A phenylalanine at the start of a helix is the most distinctive residue of this site on Pseudomonas ribosomal protein L7/L12. An isoleucine lies nearby, and charged side chains border the pair. The binder is a helical minibinder of 66 residues. All structures and changes in binding described here are computed, and none has been tested by experiment.

Target sequence: MHSDNPNYASENNLYAVWLDSVGPDLIAVIAAVRELTGLPFGDAKALVESAPVAIATEISKDTADWAKARLEQARAQASVRPS

Starting binder: SIEETRRIIRELEAQYQEAKDEYDKIKATGLKSKRAQDLLASKKRDMKEIKKQLRYYEAKLKALLA

Modelled complex:
């Protein structure tokens, strides 16, 4: 079993994932943000409605890329930025 | 659109059911700790907020179908 993958997270956590724009489906974005943050529904809704907003900071590039893709699945616009 | 609004309603119903299931699971444990009570309150708040959103989107769907 190959277990020695390089892991960007092990080197530094200098990235953030941003919700740049909610898009057409607020409820799907709330679901995505809840998955990413663990926030209650009301808190996730308030955060999403404050976009553009950082959803998570001080995370690895790999984690930020994954989170961006998850937000884009919800039809939001998202970006990975330096923290 | 009508189909997007229907999908949103289904998503809200799913999130409501998830919150209700978690509420019922915690309630069934009988735990009275502050953590358990806080979690029950949080799930109840979620159920209320989701119902509010359901009422909004159900009214929107009704208007679109008129």
């Amino acid at each position: 079993m190959h277990s020695d993958n390089p892991n960007y997270a092990s080197e530094n956590n200098l990235y953030a994932v941003w919700l740049d724009s909610v898009g057409p489906d607020l409820i799907a974005v709330i679901a995505a943000v809840r998955e990413l943050t663990g926030l209650p529904f009301g808190d996730a809704k308030a955060l999403v409605e404050s976009a553009p907003v950082a959803i998570a900071t001080e995370i690895s590039k790999d984690t930020a890329d994954w989170a961006k893709a998850r937000l884009e699945q919800a039809r939001a616009q998202a970006s990975v930025r330096p923290s | 659109s009508i189909e997007e609004t229907r999908r949103i309603i289904r998503e809200l119903e799913a999130q409501y059911q998830e919150a209700k299931d978690e509420y019922d699971k915690i309630k069934a444990t009988g735990l009275k700790s502050k953590r358990a009570q806080d979690l029950l309150a949080s799930k109840k708040r979620d159920m209320k907020e989701i119902k509010k959103q359901l009422r909004y989107y159900e009214a929107k769907l009704k208007a679109l179908l008129a």

At the start, the binder surrounds that phenylalanine, Phe41, with Leu12 and Gln15 from its first helix and Asp46, Glu49, Ile50 and Gln53 from its second. The binder's Ile8, Glu11, Leu12 and Tyr57 cover the target's Ile27. Each variant is built on and compared with the reference, meaning the best design so far.

What happens with Y57L, on the binder's second helix? The edit is predicted to be harmful. Tyr57 rests against the target's Ile27, and with leucine there the binder cannot be placed reliably. Leucine is hydrophobic too, but it may lack the reach and broad face of the ring.

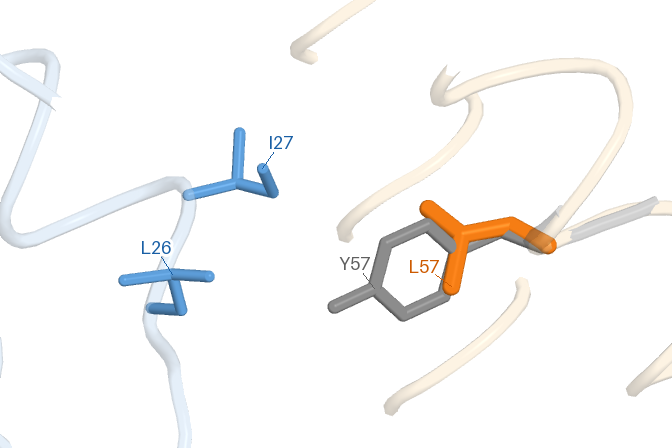
Y57L is overlaid on the reference pose near target Leu26 and Ile27, with the old side chain gray, the new one orange and target residues blue. Here and below, any dashes link polar atoms that lie close in one sampled model; a bond that most other predictions lack is treated as absent in the text.

How does L12R+Y57Q, with an edit on each helix, compare? Computed binding goes down. The binder's Leu12 touches both Ile27 and Phe41 of the target, while its Tyr57 adds cover on Ile27. The variant's position is uncertain. Charged and polar groups probably suit this greasy patch poorly, though neither edit can be blamed alone.

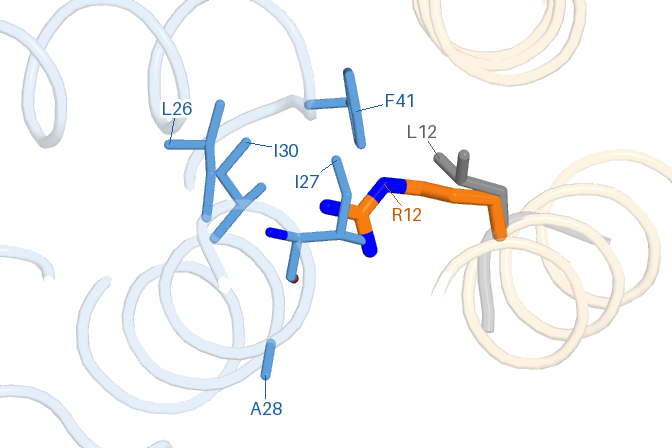
L12R is overlaid on the reference pose beside target Ile27, Ile30 and Phe41.

What does R7H do on the first helix? It is inferior by the score, and yields no trustworthy complex. The binder's Arg7 forms a salt bridge with the target's Asp25, despite lying near the like charge of target Arg75. Histidine, shorter and mostly neutral, is presumably a poor substitute in that pairing.

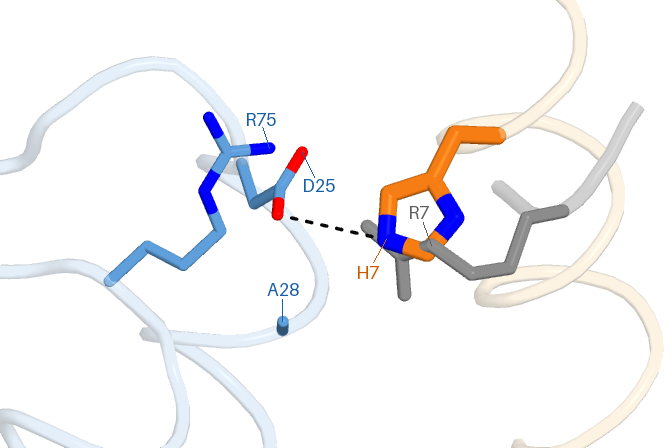
R7H appears with target Asp25, Ala28 and Arg75.

Where does E4H+Q15F land? Computed binding stays about level, so the reference is unchanged. On the first helix, Glu4 loses its salt bridge to the target's Arg75, and His4 instead touches and hydrogen-bonds to target Asp25. Phe15 trades Gln15's hydrogen bond to target Arg34 for packing against Ala31 and Arg34, while still touching Phe41. Arg34 also switches its salt bridge from the binder's Asp46 to its Glu18. The edits could each be neutral, or they could cancel.

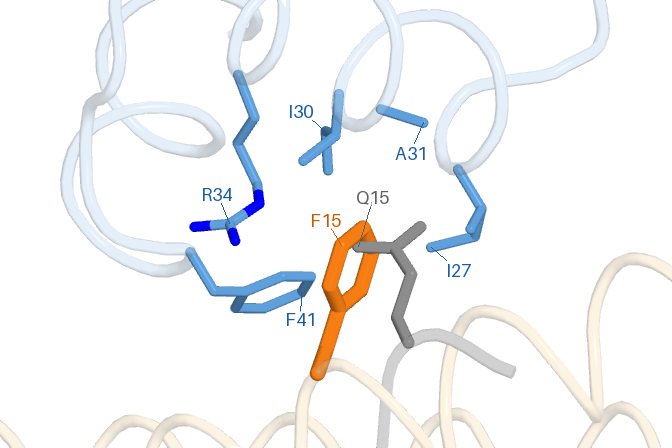
Q15F from this pair is shown among target Ile27, Ala31, Arg34 and Phe41.

And E4T by itself? This edit is predicted to be harmful, leaving the binder's placement in doubt. Threonine is short and uncharged, so the likely cost is the salt bridge between the binder's Glu4 and the target's Arg75.

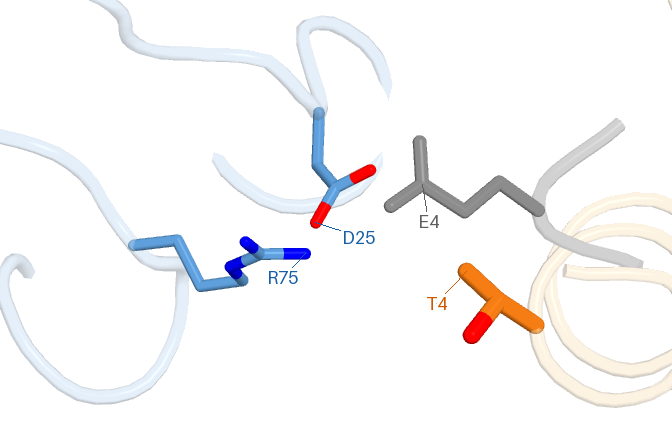
E4T is drawn with target Asp25 and Arg75.

What follows from replacing two glutamates in E11T+E49G? Computed binding falls. The binder's Glu11 leans on target Ile27 and its Glu49 on target Phe41, but the variant gives no dependable structure for comparison. Glycine removes a side chain and tends to loosen helices, which makes it a suspect, although the pair cannot settle the matter.

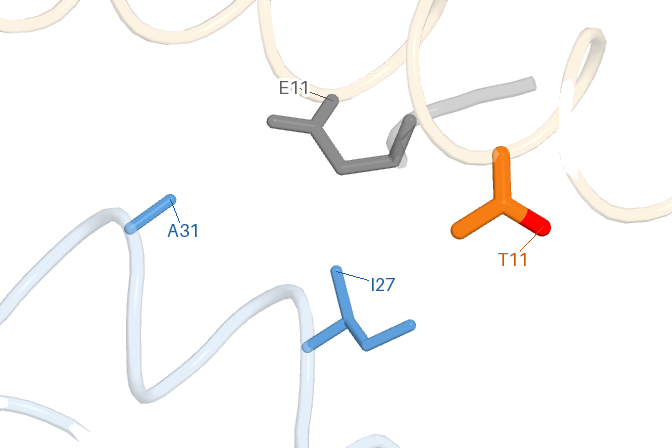
E11T from this pair sits beside target Ile27 and Ala31.

How does I50F fare on the second helix? By the score it is inferior. The binder's Ile50 lies against the target's Phe41, and no convincing arrangement emerges with a ring in its place. The space may fit a compact, branched side chain better.

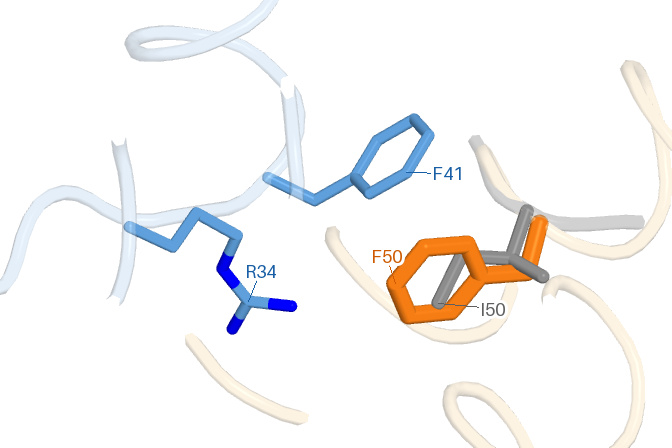
I50F is overlaid on the reference pose near target Arg34 and Phe41.

What about D46F, one helical turn away? Computed binding drops, and the fit becomes uncertain. The binder's Asp46 pairs with the target's Arg34, touches its Pro40 and Phe41, and hydrogen-bonds to the Phe41 backbone. A small carboxylate suits the free backbone amides at the start of a helix, and phenylalanine probably suffers from being unable to bond with them.

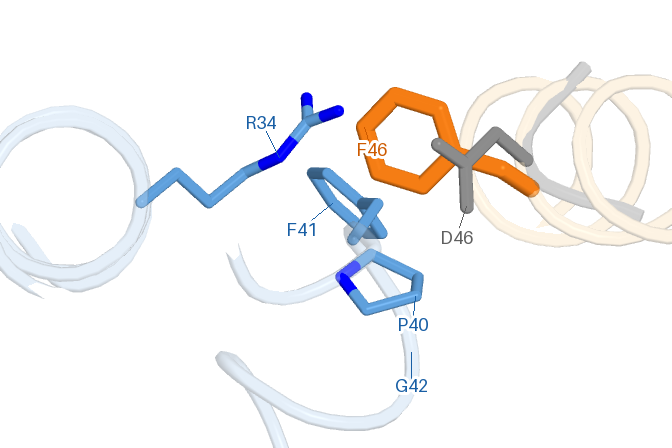
D46F is overlaid on the reference pose with target Arg34, Pro40, Phe41 and Gly42.

What does Q15F do alone? Computed binding goes up sharply, and this variant becomes the reference. Where Gln15 hydrogen-bonds to target Arg34 and touches Phe41, the ring spreads across Ala31, Arg34 and Phe41, plausibly burying more nonpolar surface. The binder's Asp46 loses its bridge to Arg34 but gains a hydrogen bond to the target's Gly42 backbone. Binder Glu49 now pairs with target Lys45, and binder Lys43 no longer sits near the like charge of Arg34. In hindsight, E4H appears to cancel this benefit in the earlier pair.

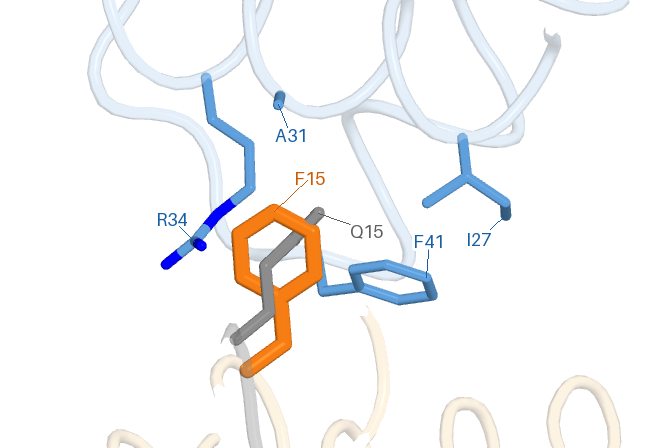
Q15F alone is shown with target Ile27, Ala31, Arg34 and Phe41.

With Phe15 in place, what is the effect of R7A? It is predicted to be very harmful. Ala7 makes no lasting contact with the target, so the salt bridge to Asp25 disappears, and the binder's Gln53 also slips off target Phe41 and Lys45. Together with R7H, this suggests that arginine's attraction to Asp25 outweighs any repulsion from target Arg75.

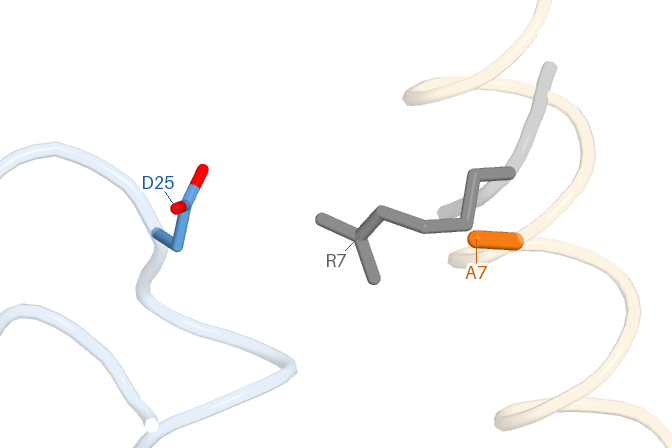
R7A is drawn opposite target Asp25.

How does the more hydrophobic E11L+Q53W compare? It is far inferior by the score. Binder position 11 moves from the target's Ile27 to its Ala31, while Trp53 meets Ile27 instead of Phe41 and Lys45. Pulling these positions from their former partners may be the cost, but each edit's share is unknown.

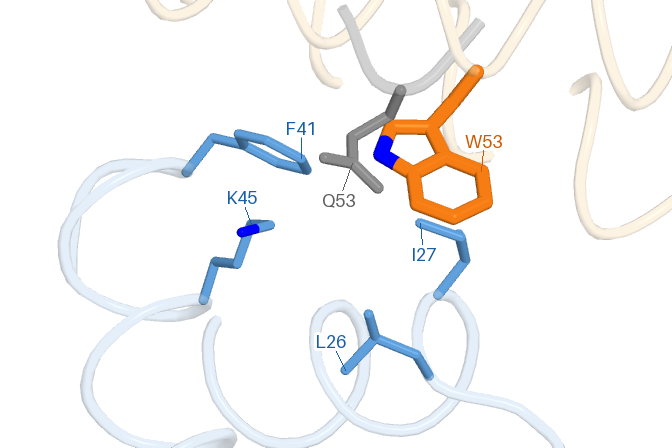
Q53W appears with target Leu26, Ile27, Phe41 and Lys45.

What comes of E11T on its own? The edit is predicted to be helpful and joins the reference. Thr11 touches the target's Ile27 just as glutamate does. Binder Arg7 is no longer close to target Arg75, while binder Asp46 and Gln53 lose packing on target Pro40 and Phe41, respectively. These contacts do not clearly explain the gain, though a small neutral residue may be easier to bury beside isoleucine. Suspicion in the earlier pair now leans further toward E49G, with the caveat that the background differs.

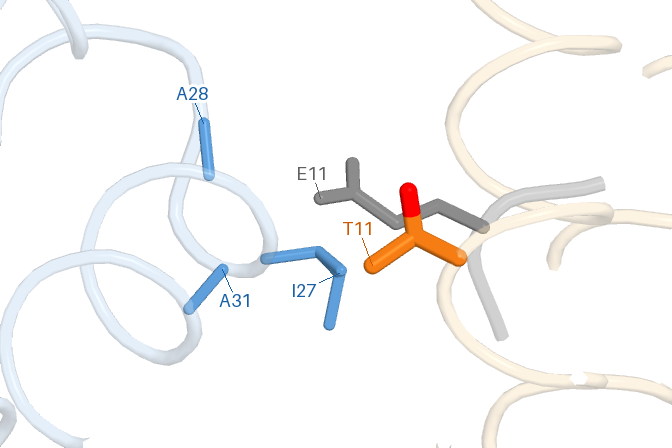
E11T is shown near target Ile27, Ala28 and Ala31.

Which way does I8S+Q53L move things? Computed binding goes up, and both edits are carried forward. On the first helix, Ser8 keeps the contact Ile8 has with target Ile27. Gln53 only grazes the target by this stage, whereas Leu53 settles against its Phe41 and Lys45. Leucine suits an aromatic ring and the carbon stem of a lysine, which is a plausible explanation, although neither edit is tested alone.

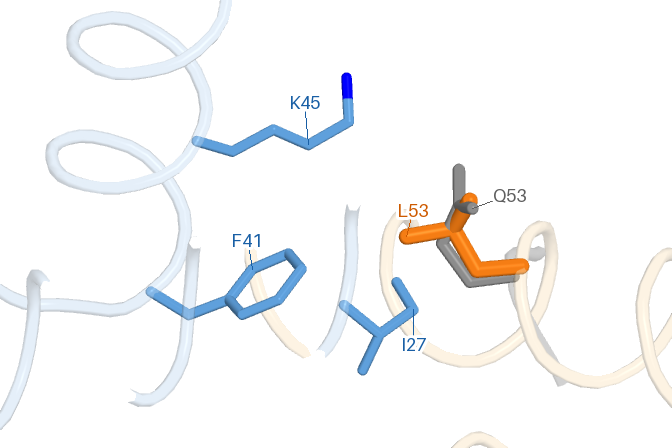
Q53L is drawn among target Ile27, Phe41 and Lys45.

Does L53M make a difference? It is predicted to be harmless but no real gain, so leucine stays. Met53 touches the same target residues, Phe41 and Lys45, and the binder's Phe15 additionally reaches target Ile30. Either medium-sized hydrophobic side chain seems to serve.

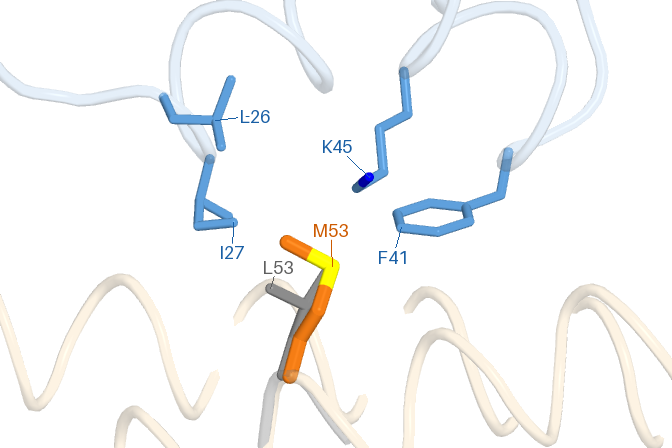
L53M appears beside target Ile27, Phe41 and Lys45.

What is the result of S8D+E49N? The variant is inferior by the score. Asp8 still touches the target's Ile27, but Asn49 gives up the salt bridge to target Lys45 and merely brushes Phe41. The binder shifts, and its Phe15 picks up target Ile30. The lost charge pair, the new acid beside a hydrophobic residue, or both could be responsible.

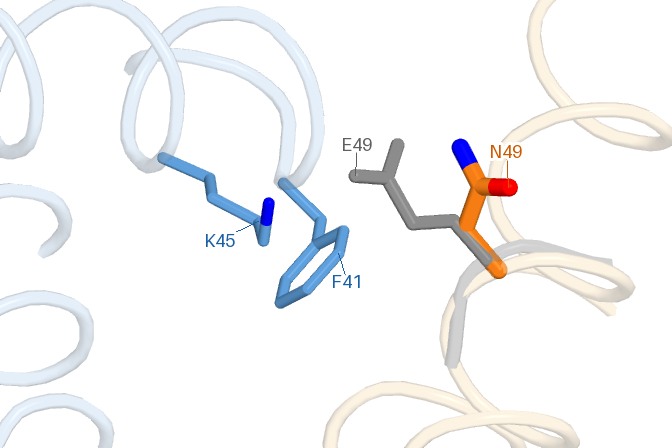
E49N is shown with target Phe41 and Lys45.

And how does S8A fare? Computed binding is essentially unchanged, and the reference keeps serine. Ala8 meets the target's Ile27 as Ser8 does, which suggests that the hydroxyl contributes little.

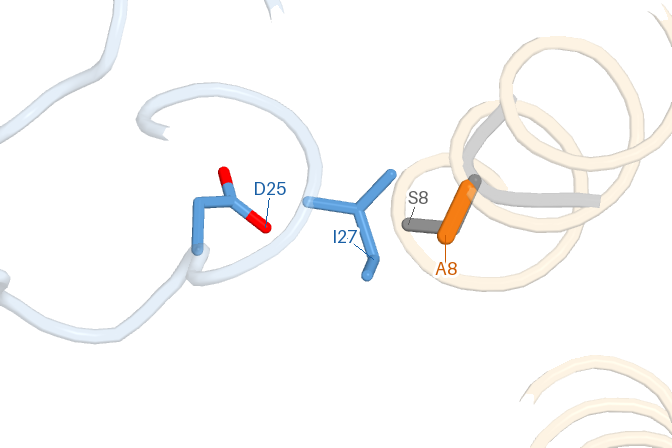
S8A is drawn near target Asp25 and Ile27.

The best design overall carries I8S+E11T+Q15F+Q53L. It is far superior to the start by the score, and its interface is predicted with confidence.

Final binder: SIEETRRSIRTLEAFYQEAKDEYDKIKATGLKSKRAQDLLASKKRDMKEIKKLLRYYEAKLKALLA

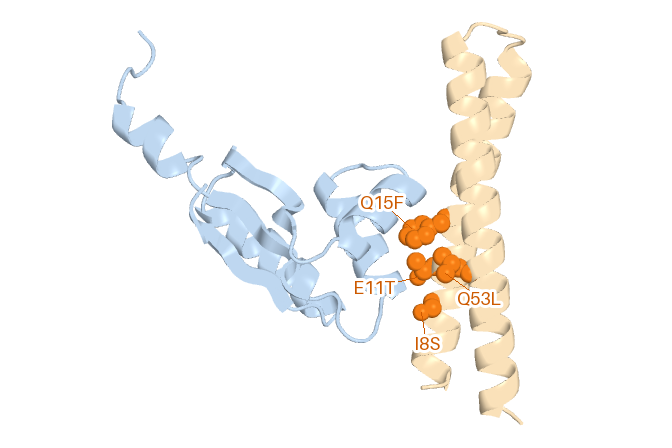
The whole final complex shows the target in pale blue and the binder in pale orange, with side chains that differ from the start as orange spheres.

For this target, the predictions favor well-fitted cover over Phe41 and Ile27. The clearest gain comes from phenylalanine at binder position 15, spanning the target's Ala31, Arg34 and Phe41. Around it, the binder does best with Leu12, Ile50, Tyr57 and either leucine or methionine at 53. Small neutral side chains suit the positions beside target Ile27: threonine at 11, and serine or alanine at 8.

At the rim, the predictions favor complementary charges, with the binder's Glu4, Glu18 and Glu49 facing the target's Arg75, Arg34 and Lys45, respectively, and binder Asp46 bonding to the target backbone at Gly42. Binder Arg7 is also worth keeping, since both replacements lower computed binding, even though its bridge to target Asp25 is not among the final model's contacts. The edits to avoid are phenylalanine at binder position 46 or 50, leucine at 57, and removal of the charge at 4 or 7. Arginine at 12, tryptophan at 53, aspartate at 8 and loss of the acid at 49 also look unfavorable, though that evidence comes only from paired edits.